# Mutating a minibinder against FliW

The starting design is a 63-residue minibinder with three helices and a short terminal strand, lying against the flagellar assembly factor FliW from Nocardioidaceae. All structures and outcomes here come from prediction rather than experiment.

Target: MDIPVIELAHPMPGFPADERFALVRLDDTGVLHGFRSLDSDDLQFVVVPPAPFYPDYAPEIADDVADELGISSDSADDVLVLLVVRAGATLADTTVNLRAPLVVNPATRRASQVILDDVALPLAAPLVA

Starting design: NWIYEYARRFIILLLKLLQQGIEGMTEEELEELFELKEIFEEWFEEKGVTPEEVMFRQRWRRR

Predicted complex (target, then binder):
Amino acid sequence: MDIPVIELAHPMPGFPADERFALVRLDDTGVLHGFRSLDSDDLQFVVVPPAPFYPDYAPEIADDVADELGISSDSADDVLVLLVVRAGATLADTTVNLRAPLVVNPATRRASQVILDDVALPLAAPLVA
Amino acid sequence: NWIYEYARRFIILLLKLLQQGIEGMTEEELEELFELKEIFEEWFEEKGVTPEEVMFRQRWRRR
């Protein structure tokens, strides 16, 4: 799926000047995506779907965050939950942040990296067992 | 169920390719990547679904 302009409700940590992003395919089948800044030429986050790696992952999104993203009962089923990849020195060292998913509402084209309250969720969960 | 196992392997190989380039991949890994790509293209076409419908629309709840 490609979404040409997504507006962040809150800046991603470390990147306060980047407010607009595109979601772009990085492979022909559409399973790997870049979350690419439209405000900075060289900023892109690689994002992956949670289900292939953590099938029981079911984040609880606070009401005020859902409201900021314009999530209604009509759009709730269309919301995308993405994991931001942190590349390590090797693939075995590559992780995803289960505590801070990127949540995208395609209907409103708004997104936020949501910091979850569950402190048991790892910040650096492995992709390779 | 089985589609998630294939998706996990496919995404891992894509991440390796992205991080290390073709010269970082073995011939066997490249052959596997191509085979998995064909499996997914056929499966999505046969089922009439998109990757976002299957893999990205996770169960979540409003708190």
């Amino acid at each position: 799926m490609d979404i040409p302009v997504i507006e962040l409700a809150h800046p991603m940590p470390g990147f306060p000047a980047d407010e607009r992003f595109a979601l772009v395919r990085l492979d022909d089948t559409g399973v790997l995506h870049g979350f690419r800044s439209l405000d900075s030429d060289d900023l892109q986050f690689v994002v992956v779907p949670p289900a292939p790696f953590y099938p029981d992952y079911a984040p609880e999104i606070a009401d005020d965050v859902a409201d900021e993203l314009g999530i209604s009962s009509d759009s709730a089923d269309d919301v995308l939950v993405l994991l931001v990849v942190r590349a390590g020195a090797t693939l075995a060292d590559t992780t995803v942040n289960l505590r801070a998913p990127l949540v995208v509402n395609p209907a409103t084209r708004r997104a936020s990296q949501v910091i979850l309250d569950d402190v048991a969720l790892p910040l650096a969960a492995p992709l390779v067992a | 169920n089985w589609i998630y196992e294939y998706a996990r392997r496919f995404i891992i190989l894509l991440l390796k390719l992205l991080q290390q380039g073709i010269e970082g991949m073995t011939e066997e890994e490249l052959e596997e990547l191509f085979e998995l790509k064909e499996i997914f293209e056929e499966w999505f076409e046969e089922k009439g679904v998109t990757p976002e419908e299957v893999m990205f629309r996770q169960r979540w709840r409003r708190r």

The first helix covers a hydrophobic patch around target V31 and F53. Binder F56 and W60 occupy further nonpolar sites, and the arginine-rich tail pairs with an acidic target strand. Each mutant is compared with the template, the best design so far.

## L to K at position 15, F to Y at position 44

Binder L15 packs against target L32, while F44 grazes target T29 and V31. What if both become more polar?

Result: The pair is predicted to destabilize the complex greatly, and no reliable pose emerges. Burying lysine's charge may be responsible.

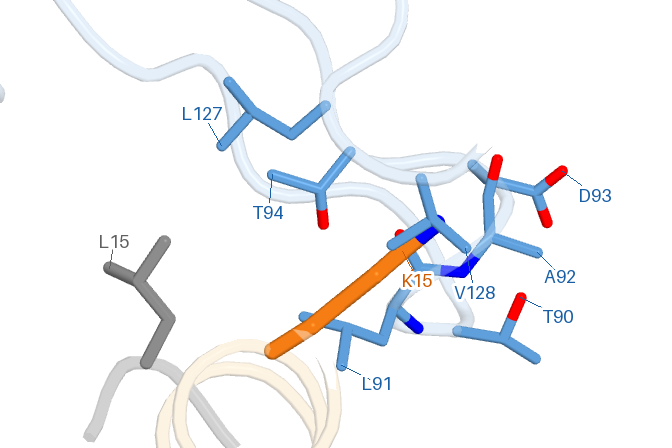
L to K at position 15, overlaid on the earlier pose, with the old side chain gray, the new orange and target residues, including L91 and L127, blue. These views use one predicted model apiece and draw its polar contacts as dashes; a bond that most other predictions lack is treated as absent in the text.

## Q to I at position 58

Binder loop residue Q58 touches target P50, A51 and V81. How does isoleucine compare?

Result: It is predicted to boost binding and joins the template. Isoleucine meets target P50, Y57 and V81, largely nonpolar neighbors that probably favor hydrocarbon over an amide.

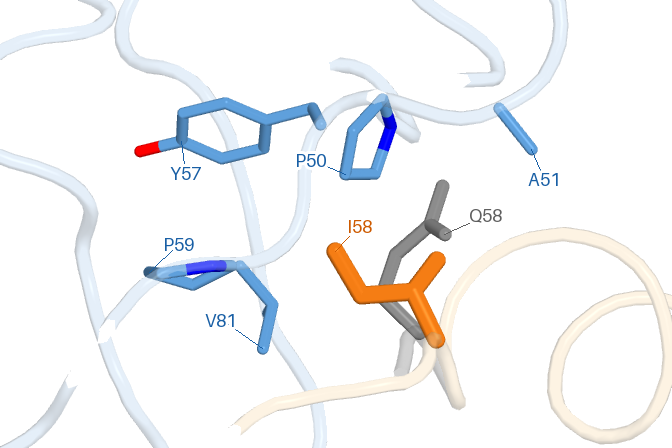
Q to I at position 58, near target P50, Y57 and V81.

## M to A at position 55, R to V at position 63

Binder M55 contacts target V31, P49 and P52, and R63 pairs with target E60. What does shortening both do?

Result: The predicted effect is strongly negative. Alanine reaches only target P49, and valine keeps the backbone hydrogen bonds without the salt bridge. Either loss could matter.

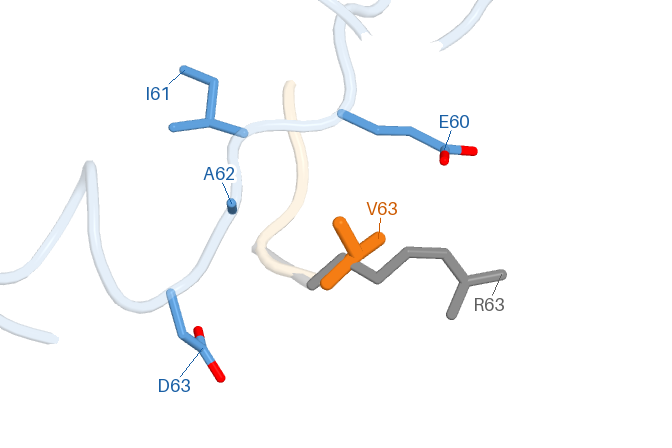
R to V at position 63, near target E60 and D63.

## L to D at position 18

In the first helix, L18 rests on target V46. What happens with an acid here?

Result: The mutation is predicted to be neutral and is not kept. Aspartate only brushes target V46, suggesting that this contact contributes little.

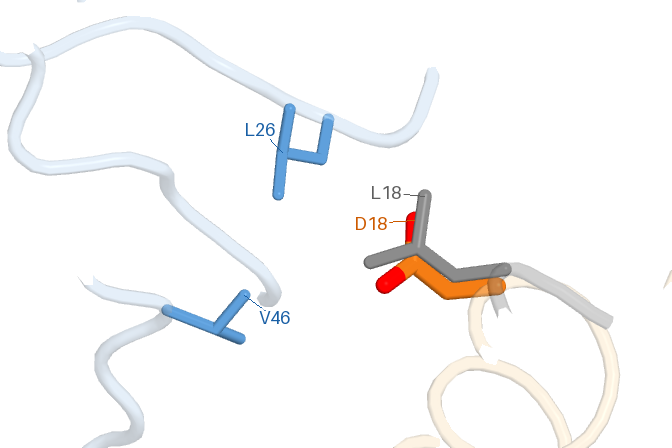
L to D at position 18, near target L26 and V46.

## F to Y at position 10, I to L at position 12

Binder F10 touches target T29 and V31, and I12 touches target F53 and L127. How do two conservative mutations fare?

Result: Together they are predicted to stabilize the complex, and both enter the template. Tyrosine adds a hydrogen bond to target D27, while leucine also reaches target L91 and V128. Either could explain the gain.

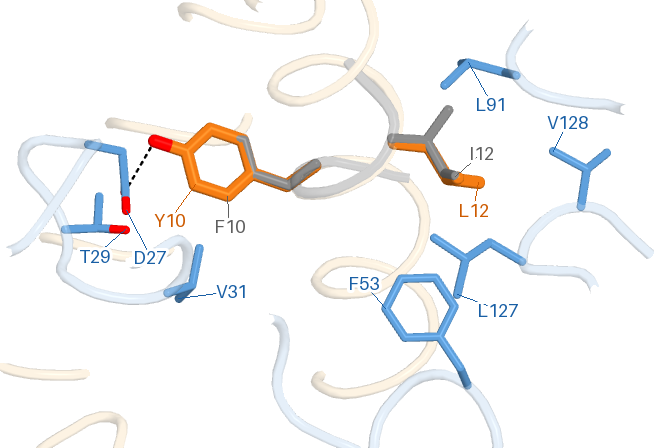
F to Y at position 10 and I to L at position 12, near target D27, F53 and L91.

## F to Y at position 56, W to Y at position 60

Binder F56 contacts target H33, P49 and L82, among others, and W60 contacts target P59, I61, I71, A76 and V79. What do tyrosines do here?

Result: Predicted binding is about unchanged, so the template stays. Binder Y56 gains hydrogen bonds to target H33 and the V47 backbone, while Y60 loses target P59 and A76. The effects may cancel.

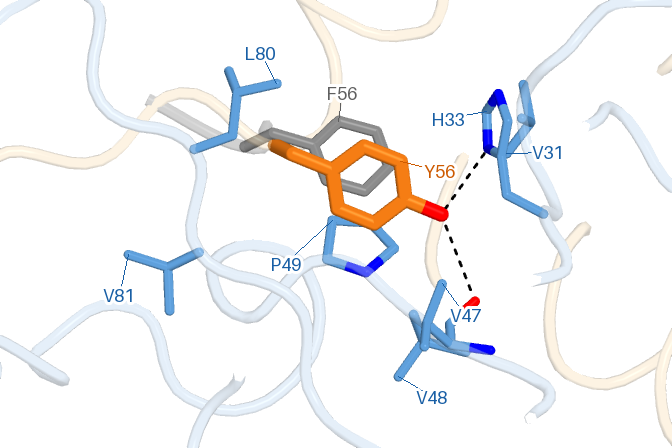
F to Y at position 56, near target H33 and V47.

## F to E at position 34

In the second helix, F34 has no lasting target contact. Does a charge here matter?

Result: The predicted effect is neutral, and the template stands. Glutamate also makes no steady contact, probably because the position lies outside the interface.

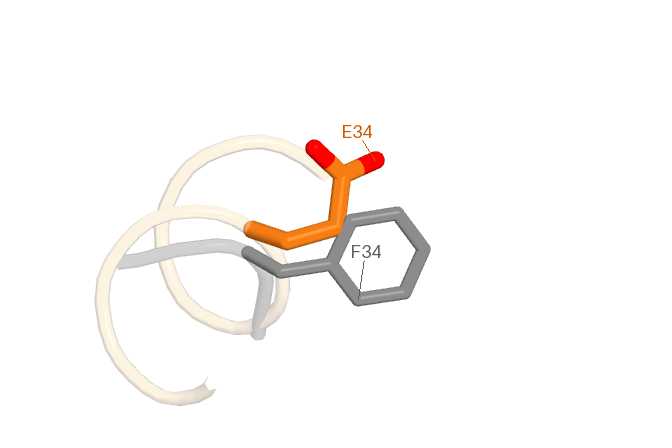
F to E at position 34, with no target residue close enough to draw.

## R to F at position 8, I to M at position 11

Binder R8 hydrogen-bonds to the target's P52 backbone, and I11 sits among target V31, V48, P49 and F53. What follows from replacing both?

Result: This mutant is predicted to diminish binding sharply. Phenylalanine cannot make that hydrogen bond, and flexible methionine, despite adding target L32, may fit less snugly.

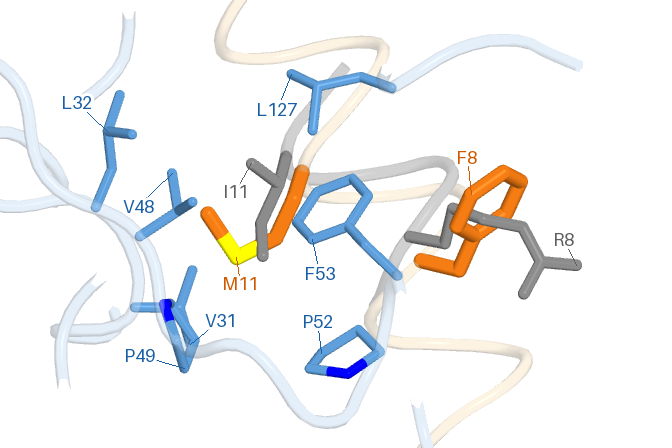
R to F at position 8 and I to M at position 11, near target V31, P52 and F53.

## W to N at position 60

Binder W60 lies in the nonpolar site around target I61, I71 and V79. How does a small polar residue fare?

Result: Asparagine is predicted to be deleterious. It holds no steady contact, and binder R61 loses its backbone bond to target P59, suggesting that tryptophan also steadies the strand.

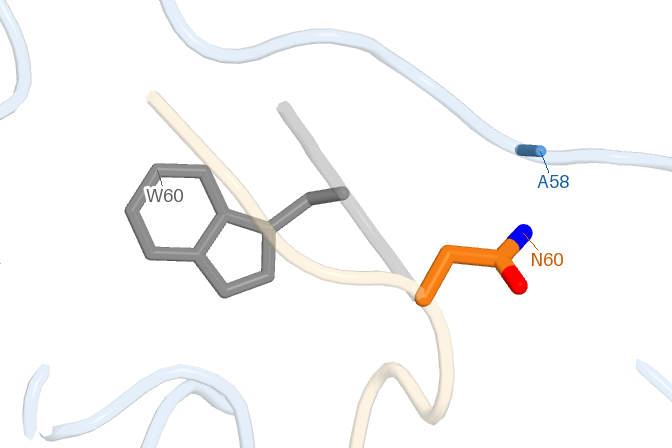
W to N at position 60, near target A58, with the old binder overlaid on the new pose.

## W to E at position 2, I to Q at position 58

Binder W2 has no persistent target contact, while I58 meets target P50, Y57 and V81. What if both turn polar?

Result: The predicted effect is negative. Glutamine trades packing against target Y57 for a bond to its backbone. The earlier single mutation at position 58 suggests that this reversal is the cause.

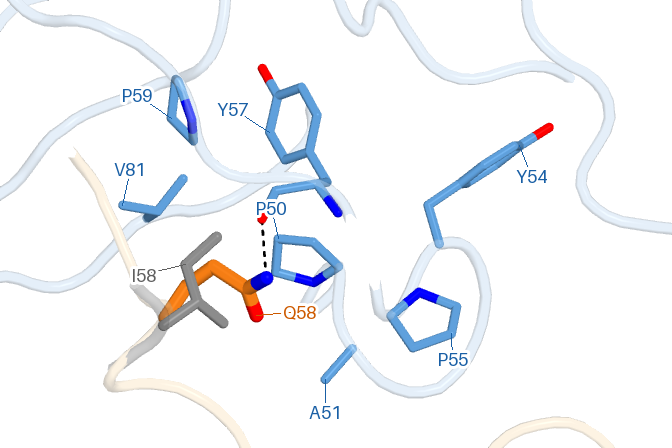
I to Q at position 58, near target P50, Y57 and V81.

## R to Y at position 61, R to V at position 62

Binder R61 forms a salt bridge with target E60, as R62 does with target D63 and D67. What happens without these charges?

Result: The pair is predicted to be highly deleterious. Both new residues still touch the target, so the lost salt bridges are the likely cost.

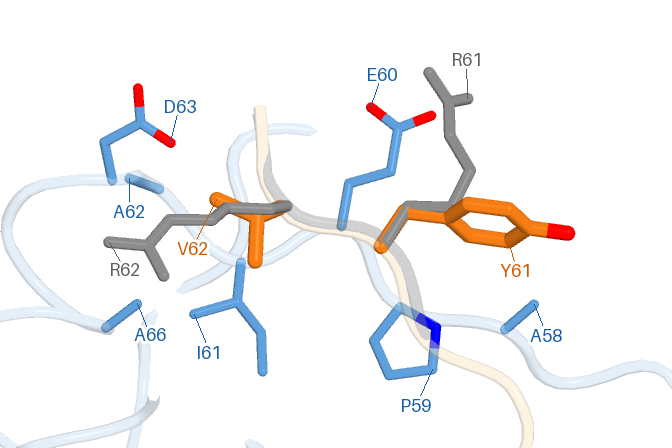
R to Y at position 61 and R to V at position 62, near target E60 and D63.

## E to G at position 52, R to I at position 63

Binder E52 touches target M1, while R63 bonds to the target strand and pairs with target D117. How do glycine and isoleucine compare?

Result: They are predicted to destabilize the complex markedly. Isoleucine loses the backbone bonds and salt bridge, while glycine hardly reaches the target and may loosen the third helix.

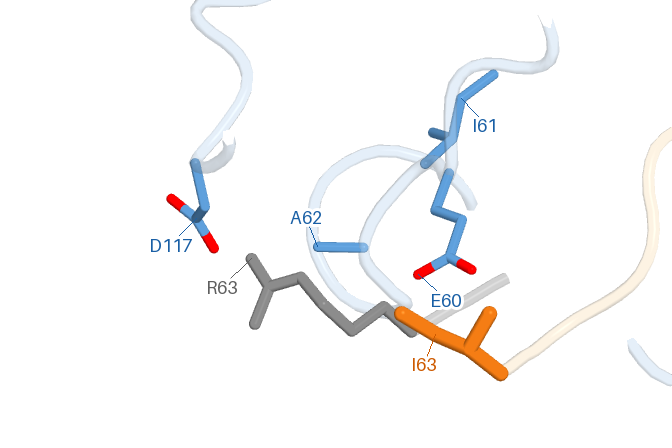
R to I at position 63, near target E60 and D117.

## F to I at position 44, R to P at position 62

Binder F44 leans on target V31, and R62 engages target D63 and D67. What do these replacements bring?

Result: Binding is predicted to diminish. Isoleucine shifts to target T29, and proline makes no lasting contact, plausibly because it lacks charge and suits strands poorly.

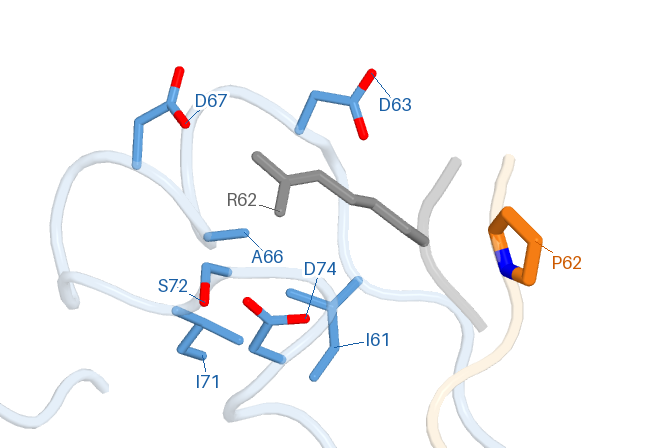
R to P at position 62, near target D63 and D67.

## L to I at position 14, R to F at position 62

Binder L14 touches target D27 and L32, and R62 bonds to the target's I71 backbone besides its salt bridges. What if an isomer and a ring replace them?

Result: A large negative effect is predicted. Isoleucine keeps leucine's partners, while phenylalanine meets target A66, I71 and A76. That packing probably cannot repay the lost polar bonds.

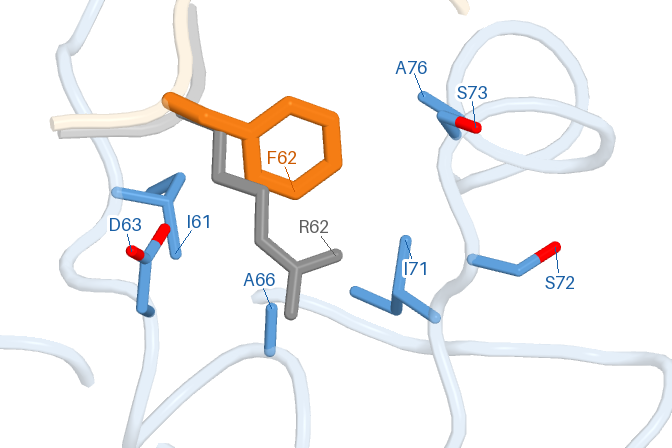
R to F at position 62, near target A66, I71 and A76.

## L to P at position 18, E to R at position 52

Binder L18 contacts target V46, and E52 contacts target M1. How do these helical positions respond?

Result: The mutant is predicted to be severely deleterious. Proline has no steady contact, and arginine only skims target L80. Since aspartate is tolerated at position 18, helix disruption by proline is plausible, though arginine may contribute.

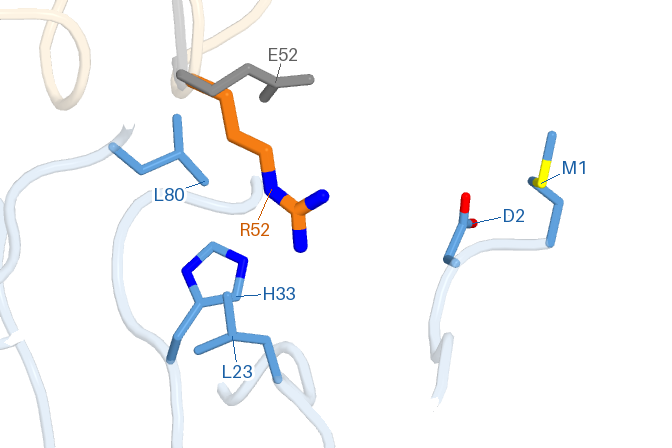
E to R at position 52, near target M1 and L80.

## Q to I at position 19, F to L at position 40

Binder Q19 lightly brushes the target around A87 and T90, and F40 rests on target T29. What do aliphatic residues do here?

Result: The pair is predicted to be beneficial and is carried forward. Isoleucine settles against target A87, T90 and T94, whose methyl groups probably suit it, and binder Q20 bonds to the target's L91 backbone. Leucine only grazes target T29, but neither mutation is tested alone.

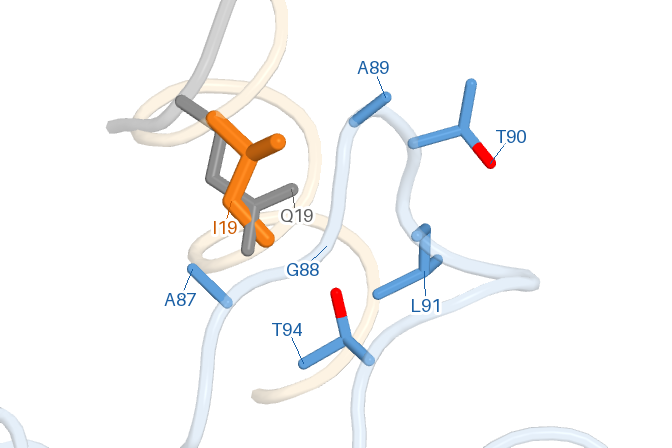
Q to I at position 19, near target A87, T90 and T94.

## I to Y at position 11

Binder I11 nestles among target V31, V48, P49 and F53. What does a larger side chain do?

Result: Tyrosine is predicted to destabilize the complex greatly, despite bonding to the target's V31 backbone. Binder A7 loses contact with target P52, hinting that the bulk displaces the helix.

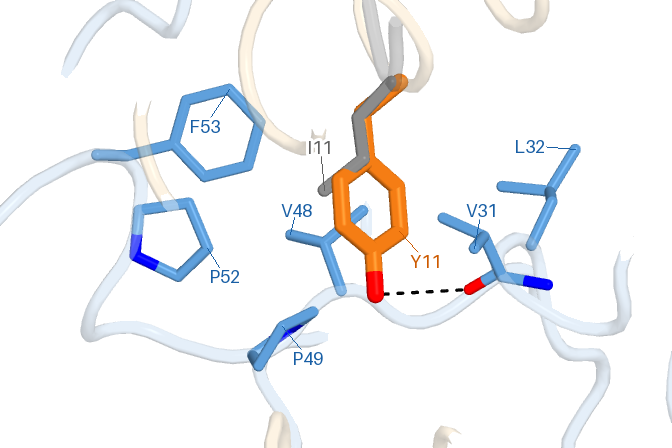
I to Y at position 11, near target V31, V48 and F53.

## The final design

The best design carries F to Y at position 10, I to L at position 12, Q to I at positions 19 and 58, and F to L at position 40. It is predicted to bind far better than the start, with a confidently modelled interface.

Final design: NWIYEYARRYILLLLKLLIQGIEGMTEEELEELFELKEILEEWFEEKGVTPEEVMFRIRWRRR

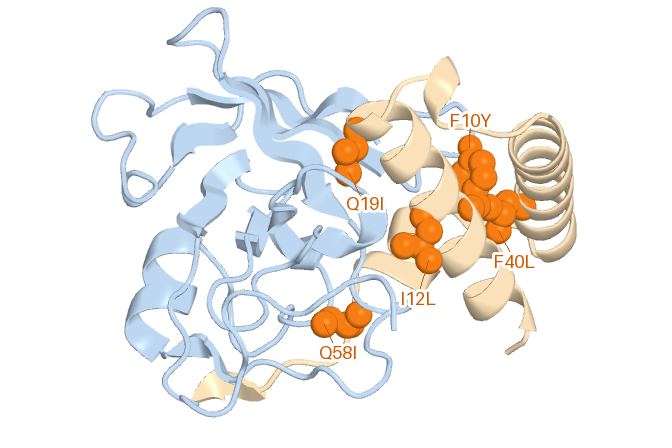
The final complex, with the target pale blue, the binder pale orange and mutated side chains as orange spheres.

## What does FliW want from a binder?

Along the binder's first helix, the predictions favor compact isoleucine at position 11, tyrosine at 10 together with leucine at 12, and isoleucine at 19, tested only alongside leucine at 40. In the loop, they favor isoleucine at 58 and bulky tryptophan at 60, following an aromatic residue at 56. At positions 61 to 63, they favor arginines that pair with the target's strand and complement its acids.

The predictions disfavor longer or bulkier residues at 11 and a small polar one at 60. Paired mutations also argue against an uncharged replacement in the tail, lysine at 15, and proline in the first helix or the strand. Positions 18 and 34 appear to tolerate an acid.